A minibinder series against an AraC family regulator

The target was an AraC family transcriptional regulator from Prevotellaceae, and the sequence used may represent just one domain of the protein.

Target sequence: MDLAYTSEELADSEQSSANRDVSAYSRPTSLSAERCEEIGRLLDEWCSEQGYKDSAVNMLSLSYTLHVSKNELTRYFDQCLGSTFRVWLSDIRFNAAKEMMKNFPDYSNDVISAECGFSARTQLYRIFKTKLGCTPTAWREGQM

Starting minibinder, 64 residues: SLEETLKILAPILRKLKATMDRIRAKAAQNGGKLSKADSDELYAAVKAFYHLLTIYRRTEKALQ

Predicted starting complex, target first:
Amino acid sequence: MDLAYTSEELADSEQSSANRDVSAYSRPTSLSAERCEEIGRLLDEWCSEQGYKDSAVNMLSLSYTLHVSKNELTRYFDQCLGSTFRVWLSDIRFNAAKEMMKNFPDYSNDVISAECGFSARTQLYRIFKTKLGCTPTAWREGQM
Amino acid sequence: SLEETLKILAPILRKLKATMDRIRAKAAQNGGKLSKADSDELYAAVKAFYHLLTIYRRTEKALQ
Repeated sequence: MDLAYTSEELADSEQSSANRDVSAYSRPTSLSAERCEEIGRLLDEWCSEQGYKDSAVNMLSLSYTLHVSKNELTRYFDQCLGSTFRVWLSDIRFNAAKEMMKNFPDYSNDVISAECGFSARTQLYRIFKTKLGCTPTAWREGQM
Repeated sequence: SLEETLKILAPILRKLKATMDRIRAKAAQNGGKLSKADSDELYAAVKAFYHLLTIYRRTEKALQ
């Protein structure tokens, strides 16, 4: 339920100027489809430059890198992707890990974890359990 | 200053990259296998490299 928009449903003939002033200042508006596409392109470029490999990246550092405010990035992940920054980043790193395991079958899970930007070895194990229900080692053994 | 930051980071990044390339080449000669010590060294170098590269790129852009 979108509580940020309920006060805009008020009848236009009411004493609404005070209500509109308060509502406008306290609630951010939705991102346009065009703005969603623009921020998505910036994130795609950042990924192509391997930005996700920095294990210390957070919303603040990403905000500075993209020249997009932290509030607007939060709205992007919520409204345009229906997700969060952490879930989105974890998915990027997870897919990168699977590709690297295929391309470098003898790299240790520690090396794969570091190369893909996970901050600790346990994060790699956790995402494999969450996504696939198995350990990274079990998944790799099931590959050719 | 921003210029001083880039001057400090560049040689550190080059050294980290050289370490990573050396260990990757060693693994390529050994069928992708690394000793525990080489694996640990690569892990540390990679984490440092990409974090400092983020700072380097952000600093470089701020100078434009």

The site spanned helices and loops in two stretches of the target. One was largely polar and included E49, Q50, K53 and D54. The other offered the hydrophobic side chains of Y107, V111 and A114 alongside the acidic D110 and E115. The starting binder lay across both, mainly with its second helix, while R24 on its first helix formed a salt bridge with target E115. All structures and binding outcomes here are computational estimates, and none was measured. Each trial was made from, and compared with, the best sequence up to that point, called the working design.

Trial 1. R57E/R58F, both in helix 2, was strongly disfavored by the calculation. Binder R57 had hydrogen-bonded to the backbone of target E49, whereas R58 only grazed target S61 and Y64. The variant could not be placed reliably on the target. Replacing a hydrogen-bond donor with a negative charge near E49 was a plausible cause, but the two mutations were not separated.

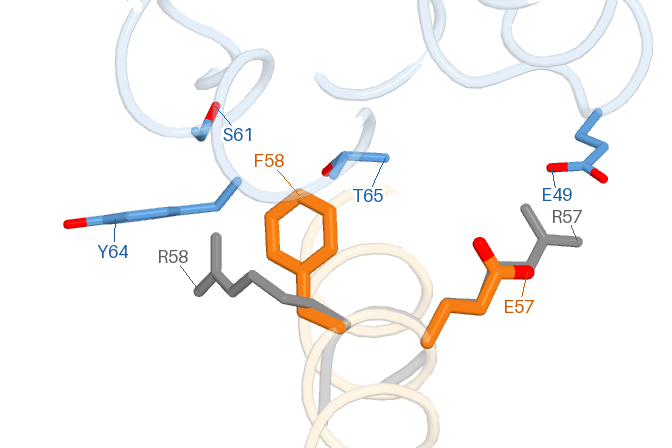
R57E/R58F laid onto the earlier pose, with old side chains in gray, new ones in orange and target E49, S61, Y64 and T65 in blue. Dashes in these pictures mark polar contacts in a single prediction; the text goes by what most predictions agree on, which may be fewer bonds.

Trial 2. Y50I was expected to be a much weaker binder. The tyrosine, in the middle of helix 2, had rested against target K53 and D54, and without it no dependable binding mode emerged. A short, branched isoleucine probably could not cover the surface that the flat ring had reached.

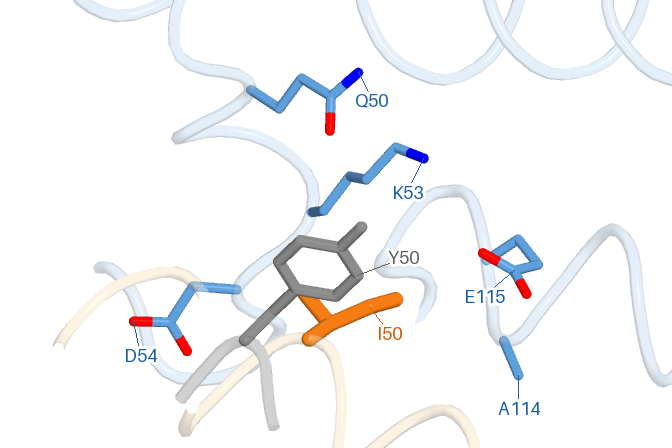
Y50I with target Q50, K53, D54, A114 and E115.

Trial 3. V46M was inferior by the score. Binder V46, one helical turn from Y50, had sat against target A114. The variant's placement was uncertain, but a long, flexible methionine may have fitted poorly where a compact valine already met the target.

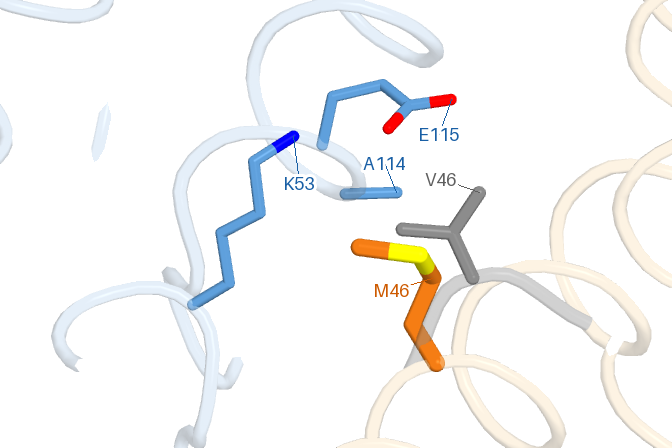
V46M near target K53, A114 and E115.

Trial 4. L34S/L42K was predicted to be very harmful. Both leucines had faced target V111, L34 lightly from the binder's loop and L42 more closely from helix 2. No trustworthy complex was obtained. Polar replacements presumably removed hydrophobic cover from the valine, though either mutation could have been responsible.

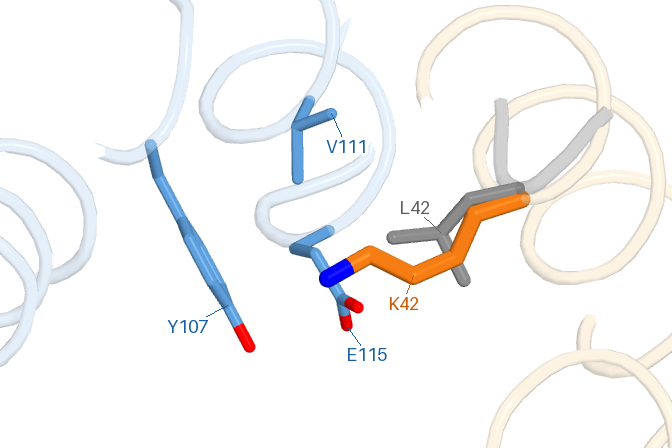
L42K overlaid on the earlier pose, with target Y107, V111 and E115.

Trial 5. L42R/K61T was far inferior by the score and gave no reliable pose. Binder K61, near the end of helix 2, had made no persistent contact with the target. Suspicion therefore fell on the charge replacing L42 opposite target V111, although an effect of threonine on the helix could not be excluded.

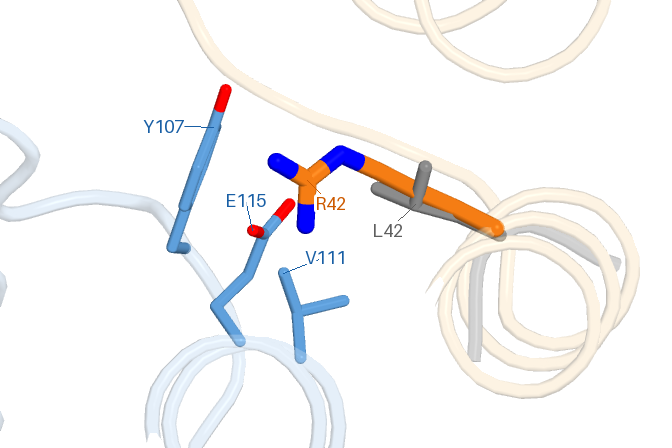
L42R superimposed on the earlier pose beside target Y107, V111 and E115.

Trial 6. V46L/Y50E was heavily disfavored. It enlarged the side chain facing target A114 and exchanged the ring against target K53 and D54 for a carboxylate. The model settled on no convincing arrangement. Given trial 2, losing the ring could have sufficed, and repulsion from target D54 or E115 may have added to the cost.

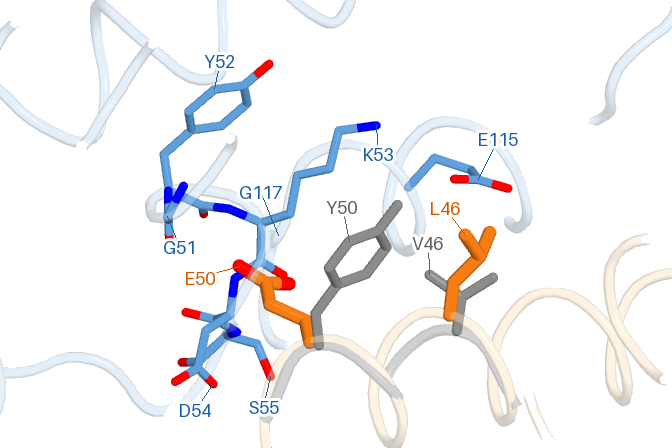
V46L/Y50E laid onto the earlier pose, with target residues including K53, D54 and E115.

Trial 7. Y50F was expected to be a weaker binder, though the penalty was smaller than for isoleucine. Phenylalanine retained the ring and lacked only the hydroxyl, yet its pose was also uncertain. This suggested that both parts of the tyrosine mattered, although the starting contacts with target K53 and D54 did not explain the hydroxyl's role.

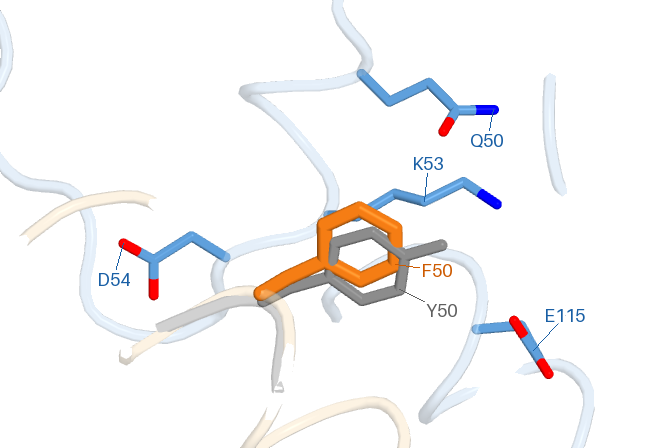
Y50F overlaid on the earlier pose, with target Q50, K53, D54 and E115.

Trial 8. L53R was far superior by the score and replaced the starting sequence as the working design. The leucine in helix 2 had had no lasting partner on the target, whereas arginine hydrogen-bonded to the backbone of target E49. A long, positively charged donor appeared well suited to this acidic edge. Elsewhere, binder R57 gave up its own bond to that backbone, Y43 gained packing and a hydrogen bond with target S113, and R24 came close to the like charge of target K53.

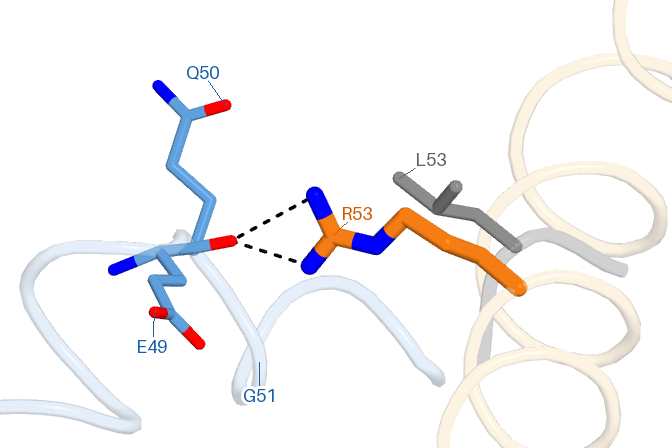
L53R with target E49, Q50 and G51.

Trial 9. R57M was predicted to be very harmful. In the working design, binder R57 formed a salt bridge with target E49. Methionine still lay against the glutamate but could not pair with its charge, which probably explained the loss. A new hydrogen bond from binder R53 to the backbone of target Q50 did not compensate.

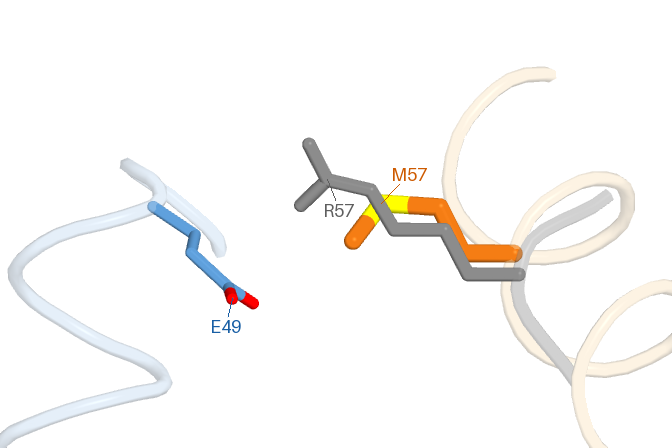
R57M beside target E49.

Trial 10. Y43I was favored by the calculation and was carried forward. The tyrosine in helix 2 had extended across target S113, A114, A120 and R121, hydrogen-bonding to S113 and the R121 backbone. Isoleucine instead nestled against D110, V111 and A114, and this compact fit apparently outweighed the lost polar contacts. The binder's loop region also changed partners. A27 met target Y107 and G31 made a backbone hydrogen bond with target D106, while G32 and L34 released target S108 and V111, respectively.

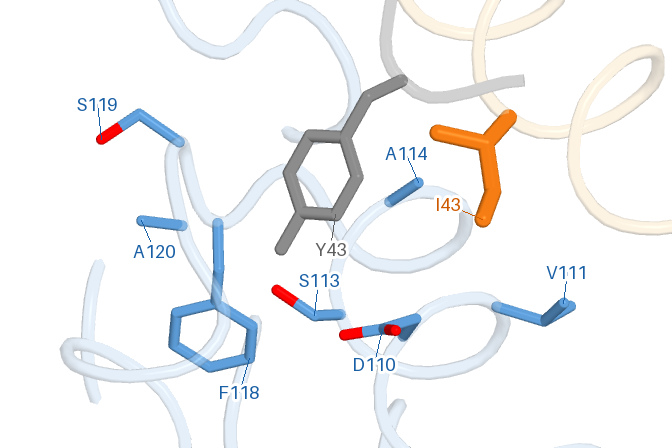
Y43I among target D110, V111, S113, A114 and A120.

Trial 11. I43H was expected to be a much weaker binder. Histidine kept the contact with target A114 but left D110 and V111, suggesting that a polar ring was a poor substitute for a branched hydrocarbon here. The recently acquired contacts of binder A27 and G31 disappeared, as did a hydrogen bond from K47 to the backbone of target S119.

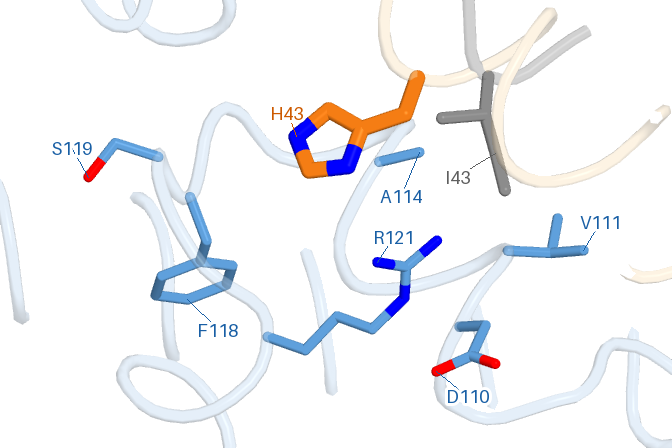
I43H with target D110, V111, A114, F118, S119 and R121.

Trial 12. R24Y/L34M was predicted to be helpful, and both mutations entered the working design. On helix 1, R24 had paired with target E115 but also sat near the positive K53. Tyrosine removed that likely repulsion, hydrogen-bonded to E115 and packed against both E115 and target Y107. In the loop, M34 touched Y107 as the leucine had. Binder L42 and V46 gained packing on target V111 and A114, respectively, Y50 moved its hydrogen bond from target Q50 to E115, and the A27 and G31 contacts were lost. The chemistry changed more at position 24, but neither mutation was tested alone.

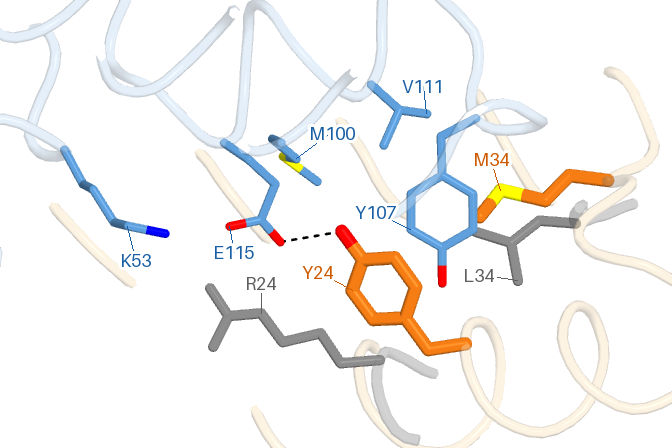
R24Y/L34M with target K53, M100, Y107, V111 and E115.

Trial 13. I43Y, restoring the original residue, was far inferior by the score. The ring touched target D110 and A114 but missed V111. Binder Y24 and M34 picked up V111 while losing their packing on target E115 and Y107, respectively, and K47 came away from target A114. The larger side chain seemed to alter how the neighboring interface was seated.

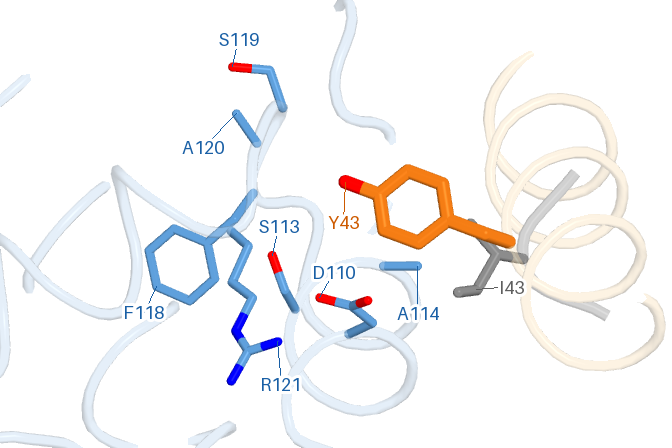
I43Y near target D110, S113, A114, F118 and R121.

Trial 14. R58H was predicted to be harmless but brought no clear gain, so the working design kept R58. The arginine, late in helix 2, had only brushed target S61, Y64 and T65. Histidine settled against Y64, and binder Y24 and M34 gained contact with target V111. Extra packing at this rim appeared to count for little.

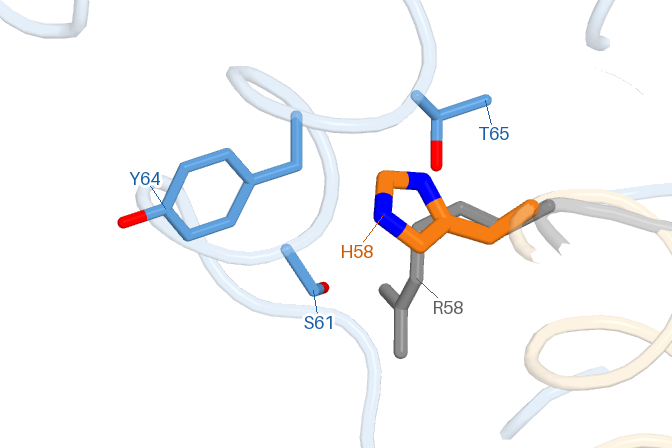
R58H with target S61, Y64 and T65.

Trial 15. T54S was about equal by the score and was not adopted. Serine preserved the hydrogen bond from this helix 2 position to target D54 and also packed against that residue, so threonine's methyl group looked dispensable. Packing on target E115 passed from binder Y24 to Y50.

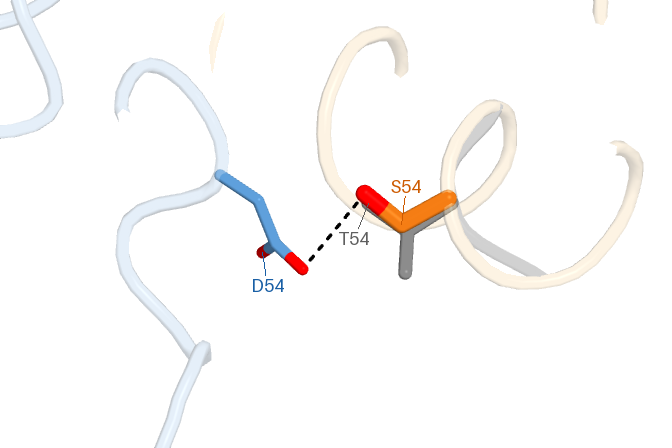
T54S beside target D54.

Trial 16. I43W/R57E was strongly disfavored. Tryptophan hydrogen-bonded to target D110 and spread over S113, A114 and F118 through R121, but it left V111. Binder E57 lost the arginine's bond to the backbone of target E49 and brought a like charge near that glutamate. Binder S39 and D40 gained polar contacts with target R121, while Y24 and M34 both lost target Y107. Earlier trials made either mutation a plausible cause, and their effects could not be apportioned.

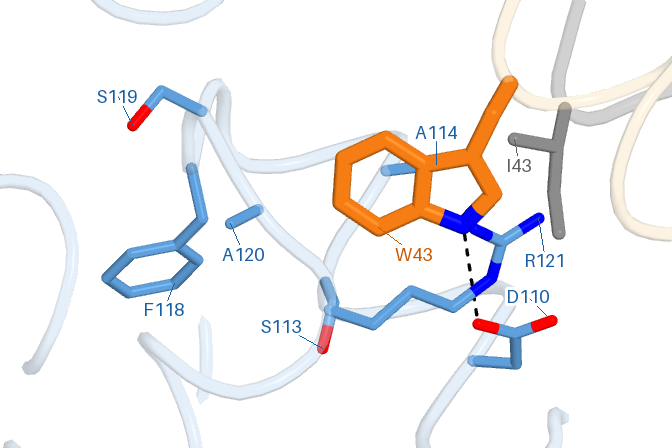
I43W with target D110, S113, A114 and F118 through R121.

The best design overall was that of trial 12, carrying R24Y/L34M/Y43I/L53R. It was far superior to the start by the score, and its interface was predicted with confidence.

Final sequence: SLEETLKILAPILRKLKATMDRIYAKAAQNGGKMSKADSDELIAAVKAFYHLRTIYRRTEKALQ

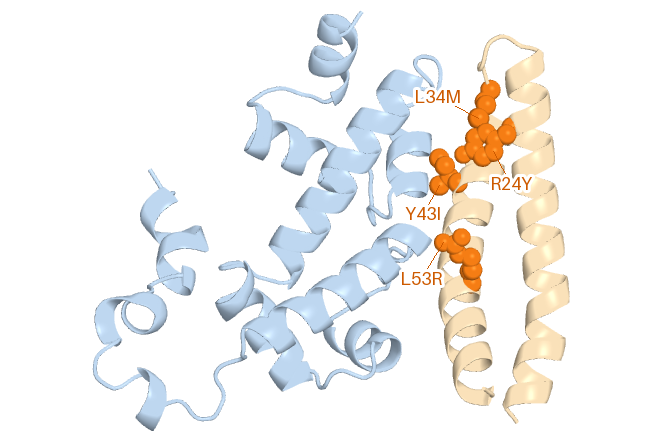
The whole final complex, with the target in pale blue, the binder in pale orange and side chains that differ from the start as orange spheres.

On the target's hydrophobic patch, the predictions favored compact aliphatic side chains, with binder L42, I43 and V46 covering target V111 and A114. Isoleucine was preferred at position 43, where none of the rings tried packed on V111. Methionine at 46 was disfavored, as were both double mutants with a positive charge at 42. Beside this patch, binder Y24 and M34 were favored as a pair, both lying against target Y107 while the tyrosine hydrogen-bonded to target E115.

On the polar side, the predictions favored tyrosine at binder position 50, between target K53 and E115, and arginines at 53 and 57 directed toward target E49. Every variant that replaced Y50 or R57 was disfavored, even the conservative Y50F. Either threonine or serine at binder position 54 could supply a hydroxyl to target D54, and position 58 tolerated histidine. Binder K47 and H51 hydrogen-bonded to the target's S119 backbone and D54, respectively, but were never varied. By these calculations, the things to avoid were bulk or charge over the hydrophobic patch, removal of the central tyrosine, and loss or reversal of the positive charge facing target E49.